The target is an HRDC domain-containing protein from Anaerobutyricum: MADNVNKVTQDTIEQQRALLLSLRSKLVGQRHTLPYTIYKDEEIENLLVKQPHTIEELSKVKGFPDGGKRLKGFGEAILEVFNNTSKVKDIDVKCENGELEIVTVLRKMELF

The starting binder is a nanobody: EVQLVESGGGTVQPGGSLRLSCEVSGTNVNIVFMGWDRQAPGKQRELVATILPGGTTIYADSVKGRFAISRDKDKNTVYLEMNNLKPEDTAVYYCDVELPVRGSYSLLTSWGQGTQVTVSS

A model of the two together, with the target as the first chain:
Amino acid sequence: MADNVNKVTQDTIEQQRALLLSLRSKLVGQRHTLPYTIYKDEEIENLLVKQPHTIEELSKVKGFPDGGKRLKGFGEAILEVFNNTSKVKDIDVKCENGELEIVTVLRKMELF
Amino acid sequence: EVQLVESGGGTVQPGGSLRLSCEVSGTNVNIVFMGWDRQAPGKQRELVATILPGGTTIYADSVKGRFAISRDKDKNTVYLEMNNLKPEDTAVYYCDVELPVRGSYSLLTSWGQGTQVTVSS
């Protein structure tokens, strides 16, 4: 495991799981297909373990081979999940009340 | 909490264009997905378009190339540009957002009340 992976909290992982489940539902709706053809629950767990932030890193996750249709089709959307929720360490202006980083990061990233 | 107000619907002829707007308001907006769904009479609600915070977009195949979702960072507003409209696009269009709920592993989806789009000759 990379040294920086230790910074991801369980709350962050649970939020990322929820986002990947919701993203899968949207891709199912886009393509009129079945959830497992987008990615399986096991592959969601592979993503959560690896925490990819670039296409190169994503291509090293089991289920997302380099040059594959998943990377081309929705790799960028997957990466937004991880890049959207993992920038806590770069901001450092965390938690107003001592809560974990996940809440603070999501608030900052959703202000459109 | 989060409130969504859609506008811009109406009646147009085939080949016409409309621009839908959705104003999003709330004191602690923590939105992950923003988008548009639609529901035609007698049909189930279906995805039209979604935009992610970083700008990645997802479109239903039936509207790809004709519809464009965008957001205005200076306003709390998301848009749907609809071009080359067809009778099959007739539906109520709902703006939707998804946001995390504190203390939950689920996302909360909020919808507006919808705006009617009618395409008829």

Numbering runs sequentially along each chain, without an antibody scheme. The site is mostly helical. The binder's CDR1 meets target Leu19, Leu23 and Phe112, its CDR2 meets target Gln30, Ala77 and Glu80, and its CDR3 reaches target Gln15 and Lys26. All structures and binding changes here are computed predictions, not measurements. Each candidate is compared with its parent, the best design so far.

Would N30D, G54Y and I58G be a step backward? Binder Asn30 hydrogen-bonds to target Arg107, Gly54's backbone bonds to target Glu80, and Ile58 rests against target Leu27 and Gln30.

Result: Yes, predicted binding worsens greatly. No reliable pose emerges. Stripping away the hydrophobic side chain at 58 may contribute, but the mutations cannot be judged separately.

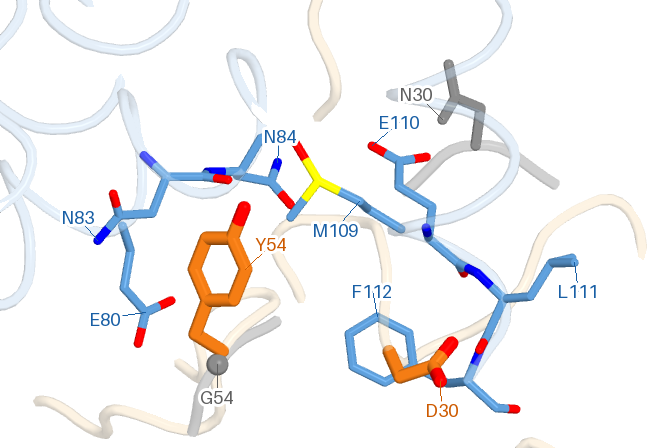
N30D and G54Y overlaid on the parent's pose near target Glu80 and Leu111, with old side chains gray, new ones orange and target residues blue. Dashes in these pictures mark polar contacts in a single prediction; some don't hold up in repeat predictions, and the text doesn't count them.

Is L107F better, worse or a tie? Binder Leu107, in CDR3, lies against target Ala18 and Leu19.

Result: Worse, in the prediction. The binder's placement becomes uncertain, perhaps because a rigid ring fits this helix face less easily than leucine.

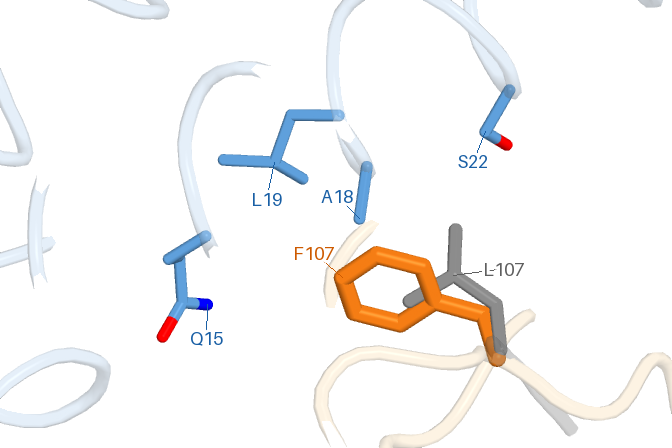
L107F beside target Ala18 and Leu19.

Do V32N, P53R and I58Y improve, impair or maintain binding? Binder Val32 touches target Leu19, Pro53 touches target Phe112, and Ile58 touches target Leu27 and Gln30.

Result: They are predicted to impair it severely. There is no dependable pose to inspect, though polar replacements at 32 and 53 plausibly suit their hydrophobic partners poorly.

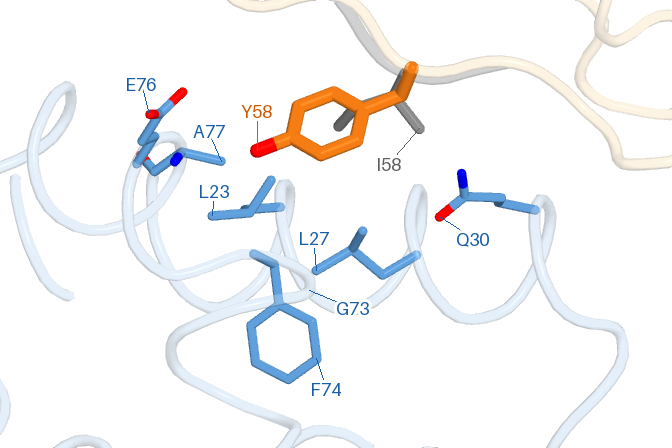
I58Y overlaid on the parent's pose near target Leu27 and Gln30.

Do P53I and I58T reduce the binder's hold? Both alter CDR2, where the proline meets target Phe112 and the isoleucine meets target Leu27 and Gln30.

Result: Yes, the modelled hold is much reduced. The complex is unresolved; losing proline's rigidity or hydrophobic surface at 58 could be responsible.

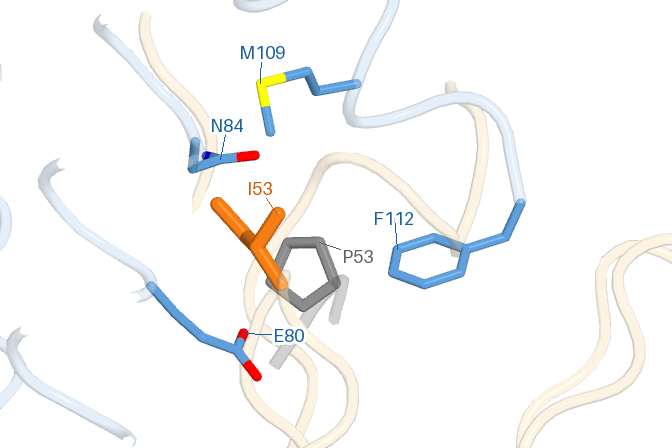
P53I overlaid on the parent's pose near target Glu80 and Phe112.

Do N28T and G54L leave the target bound more firmly? Binder Asn28 has no lasting contact, while Gly54 offers only a backbone hydrogen bond to target Glu80.

Result: Yes, more firmly by prediction, and this becomes the parent. Binder Leu54 keeps that bond and adds packing against target Glu80, Asn84 and Glu110, although neighboring binder Gly55 loses its own bond. Binder Thr28 remains unengaged, so leucine covering the carbon portions of those polar side chains is a plausible, though unisolated, explanation.

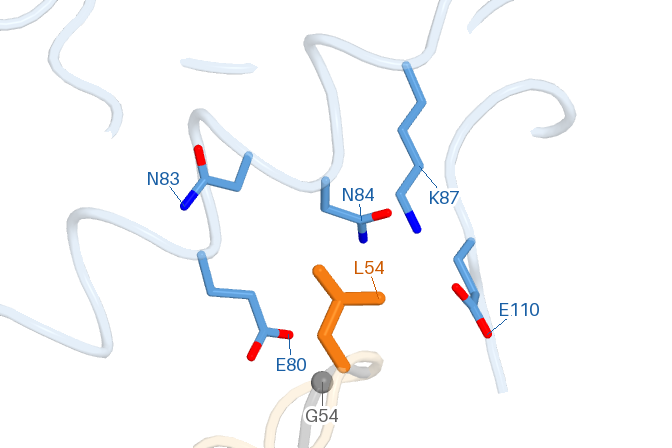
G54L beside target Glu80, Asn84 and Glu110.

Would you expect I58Y and D96S to loosen the hold? Binder Ile58 now contacts target Leu27 and Ala77, and Asp96 grazes target Lys26.

Result: Yes, the predicted hold loosens sharply. Binder Tyr58 contacts target Leu27, Phe74 and Ala77 and hydrogen-bonds to the Ala77 backbone, while Ser96 has no stable partner. These contacts do not explain the loss, though removing a negative charge near the lysine might matter.

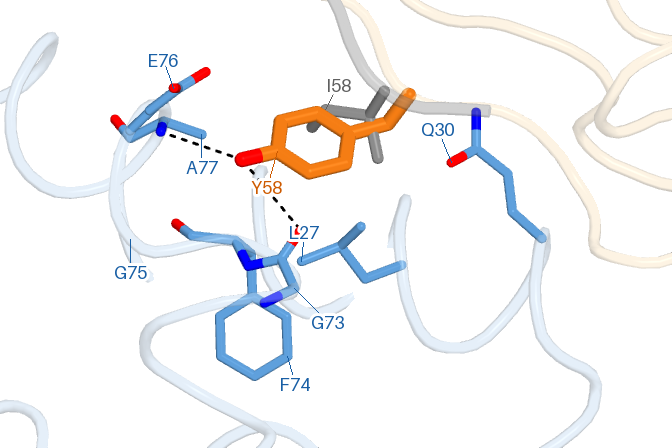
I58Y among target Leu27, Phe74 and Ala77.

Would I31T, T50V and L52E set the binder back? Its Ile31 packs and shares a backbone bond with target Phe112, Thr50 touches target Lys26 and bonds to Gln30, and Leu52 covers target Ala77 and Glu80.

Result: Yes, computed binding is far weaker. No trustworthy pose remains. Repulsion between binder Glu52 and target Glu80 is one suspect, and the lost hydroxyl at 50 another.

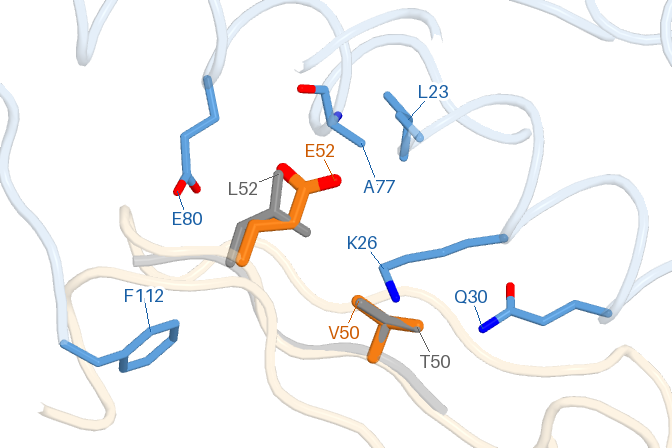
L52E and T50V overlaid on the parent's pose near target Lys26, Gln30 and Glu80.

Which tag fits N30L with T50Y: better, worse or tie? Binder Asn30 now leans on target Leu111, and Thr50 meets target Lys26 and Gln30.

Result: Worse, as modelled. The pose shifts, and binder Leu30 only brushes target Asn84 and Thr104. Binder Tyr50 keeps the lysine contact without the glutamine bond, while Ile31 and Met34 leave target Phe112. Tyrosine's bulk may be displacing the binder.

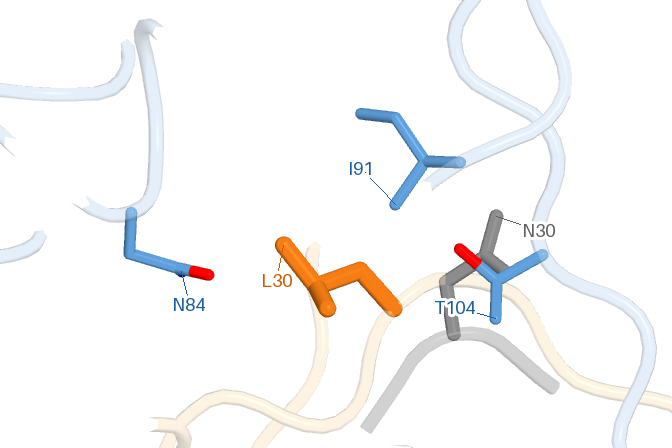
N30L near target Asn84 and Thr104, with the parent overlaid on the new pose.

What is your estimate for P53A: improved, impaired or maintained binding? Binder Pro53 sits against target Leu111 and Phe112.

Result: Impaired, the prediction says. Alanine retains target Phe112 and gains a backbone bond to Glu80, but loses Leu111. Proline's ring probably supplies both packing and a useful loop shape.

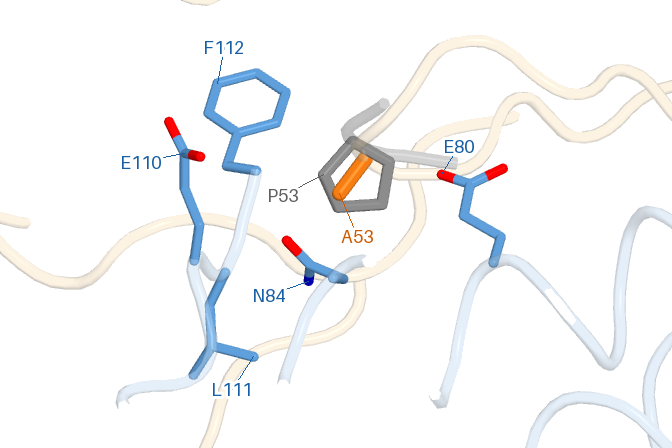
P53A near target Glu80, Leu111 and Phe112.

Do L52I and P53L weaken the grip? Binder Leu52 contacts target Ala77 and Glu80, and Pro53 contacts target Leu111 and Phe112.

Result: Yes, the predicted grip is reduced. In a shifted pose, binder Ile52 keeps only target Ala77, Leu53 moves to target Asn84, and CDR1 loses contacts with target Leu19, Leu111 and Phe112. Hydrophobicity alone seems insufficient here without a matching shape.

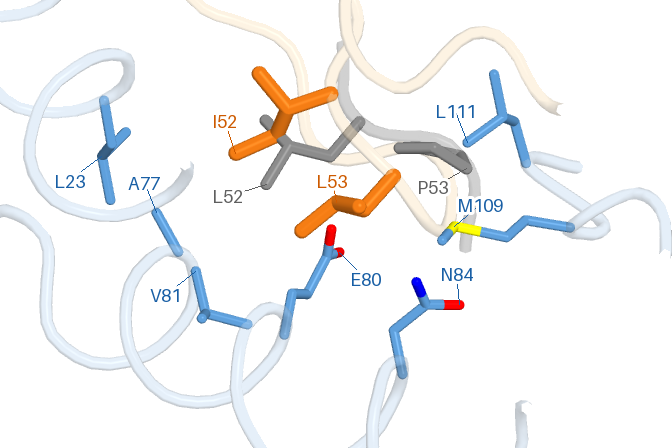
P53L and L52I near target Ala77, Glu80 and Asn84.

Is the target held more firmly after N30P, Y59D and P100R? Binder Asn30 touches target Leu111, Tyr59 grazes target Gln30, and Pro100 touches target Leu106.

Result: Yes, the computed hold is firmer, and all three carry forward. Binder Pro30 keeps target Leu111, Arg100 packs and hydrogen-bonds with target Gln15, and the backbones of binder Asp59 and Asp61 bond to target Gln30, which Thr50 releases. Arginine's reach and hydrogen-bond donors suit glutamine, but no single mutation can claim the gain.

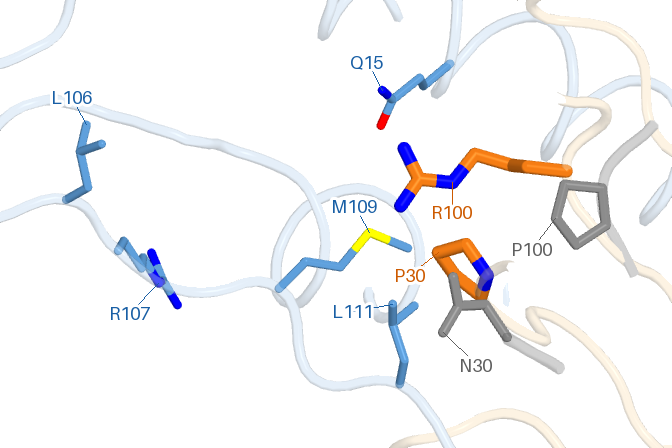
P100R and N30P near target Gln15, Leu106 and Leu111.

Would you call D59Y with T109I better, worse or a tie? Binder Asp59 bonds through its backbone to target Gln30, while binder Thr109 has no consistent contact.

Result: Worse, by prediction. Binder Tyr59 keeps the bond and Ile109 stays unengaged, but binder Ile58 and Asp61 lose their contacts with target Gln30. The cost may therefore be indirect.

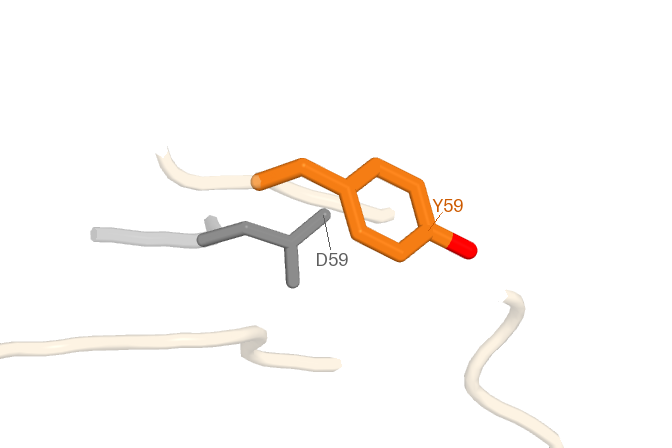
D59Y, with no target residue close enough to be drawn.

Does T50Y alone improve, impair or maintain binding? Binder Thr50 lies against target Lys26.

Result: It is expected to impair binding. Tyrosine still touches the lysine, but binder Pro30 loses target Leu111, and binder Ile31 and Met34 again lose target Phe112. That repetition suggests a bulky ring here levers CDR1 off the target's tail.

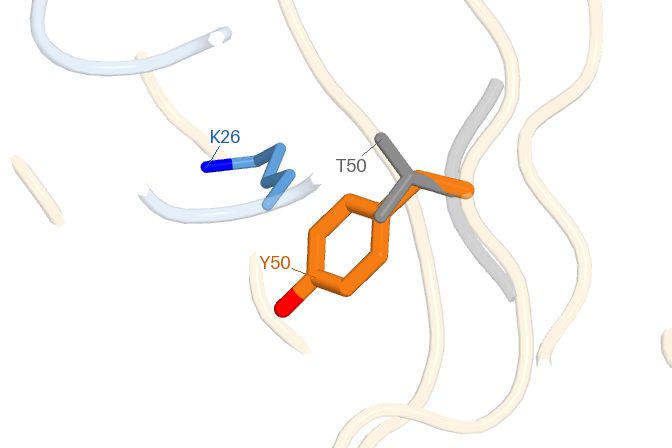
T50Y beside target Lys26.

Do L54N and Y105H reduce how well the binder holds on? Its Leu54 contacts target Glu80, Asn84 and Glu110, and its Tyr105 bonds to target Asp11 while lying along Glu14 and Gln15.

Result: Yes, the modelled hold falls steeply. No credible pose is found. Both mutations give up nonpolar surface, and histidine lacks tyrosine's reach, so either could contribute.

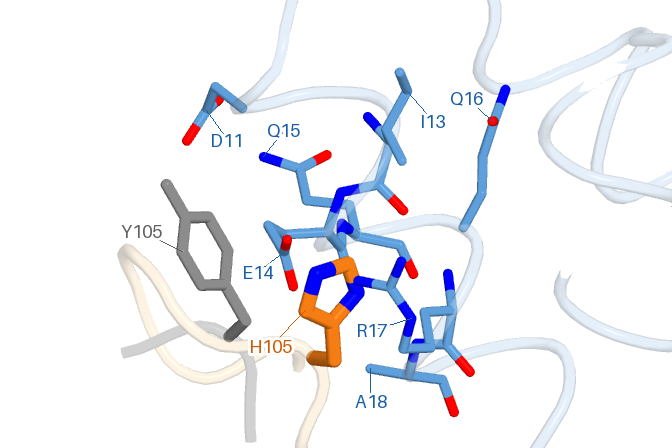
Y105H overlaid on the parent's pose near target Asp11, Glu14 and Gln15.

Does I58L leave the target bound more firmly than the parent does? Binder Ile58 touches target Leu27 and Gln30.

Result: Yes, more firmly as computed, making this the parent. Leucine reaches target Leu27, Phe74 and Ala77, and its backbone bonds to target Gln30. Binder Leu47, Thr50 and Ala60 also engage that glutamine, while Asp59 loses its bond. Moving the branch one carbon outward apparently fits this hydrophobic patch better.

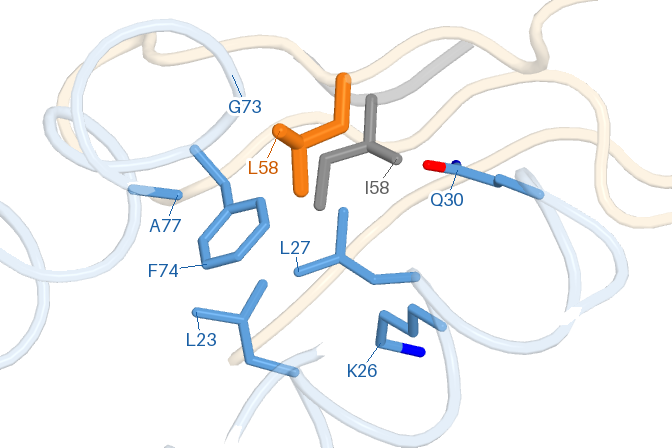
I58L among target Leu27, Gln30, Phe74 and Ala77.

Would you expect D59Y and L99A to loosen the grip? Binder Asp59 now only skims target Gln30, and binder Leu99 has no persistent contact.

Result: No, the predicted grip tightens, and both are kept. Binder Tyr59 still skims the glutamine and Ala99 remains unengaged, so contacts offer no explanation. D59Y has now appeared in both a loss and a gain, with different parents and accompanying mutations.

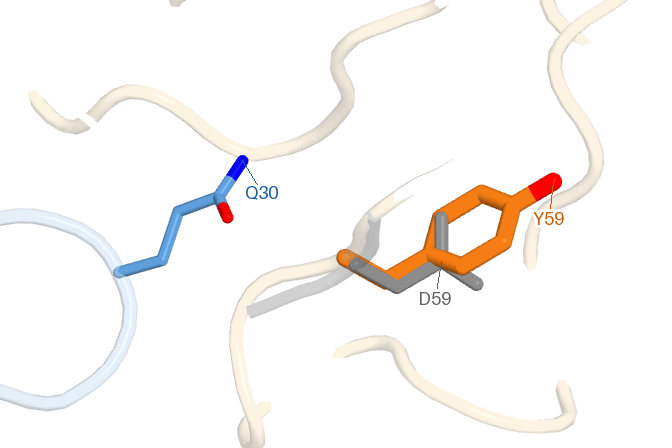
D59Y near target Gln30.

Would F33R and P53R be a step backward? Binder Phe33 nestles against target Leu19, Leu23 and Lys26, and Pro53 against target Phe112.

Result: Yes, predicted binding worsens drastically. The binder cannot be placed reliably. Both arginines bring charge to hydrophobic contacts, and the one at 33 may also repel target Lys26.

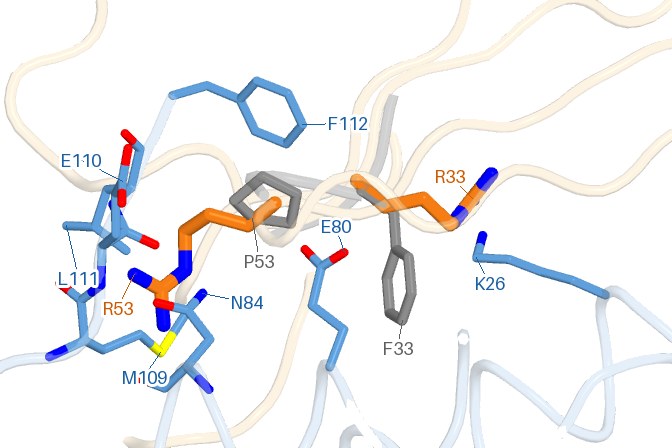
P53R and F33R overlaid on the parent's pose near target Lys26 and Phe112.

Is F33Y better, worse or a tie? The binder's phenylalanine contacts target Leu19, Leu23 and Lys26.

Result: A predicted tie, so the parent stays. Tyrosine keeps target Leu19 and Lys26, trades Leu23 for Ser22, and hydrogen-bonds to the Leu19 backbone. The new bond may roughly offset the lost hydrophobic contact.

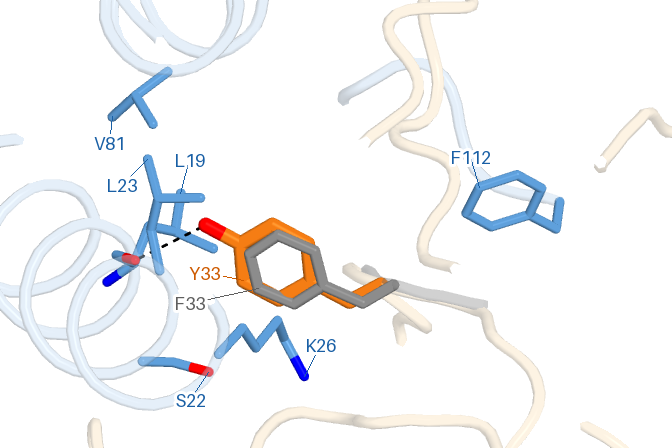
F33Y among target Leu19, Ser22, Leu23 and Lys26.

The best design, predicted to bind far better than the start, carries N28T, N30P, G54L, I58L, L99A and P100R: EVQLVESGGGTVQPGGSLRLSCEVSGTTVPIVFMGWDRQAPGKQRELVATILPLGTTLYADSVKGRFAISRDKDKNTVYLEMNNLKPEDTAVYYCDVEARVRGSYSLLTSWGQGTQVTVSS

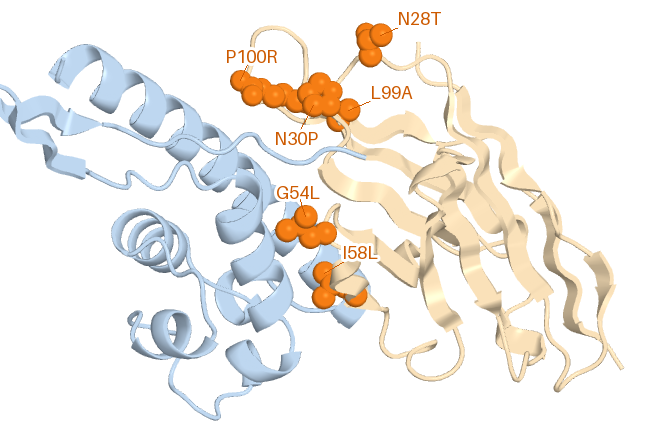
The final complex, with the target pale blue, the binder pale orange and side chains that differ from the start as orange spheres.

What does this target want from a binder? The predictions favor a closely fitted, hydrophobic CDR2: Leu52 over target Ala77, Pro53 against target Phe112, Leu54 across target Glu80 and Asn84, and Leu58 against target Leu27. They favor keeping binder Thr50 compact and position 33 aromatic, with binder Ile31 and Met34 seated on target Phe112.

Polar contacts complete the modelled interface: binder Thr56 with target Glu80, Glu98 with target Ser22 and Lys26, Lys73 with target Glu110, Arg100 with target Gln15, and Tyr105 with target Asp11.

The predictions argue against tyrosine at binder position 50, phenylalanine at 107 and replacing Pro53. They also disfavor charge at 33 or 52, and glycine, threonine or tyrosine at 58, although that evidence comes only from combined mutations.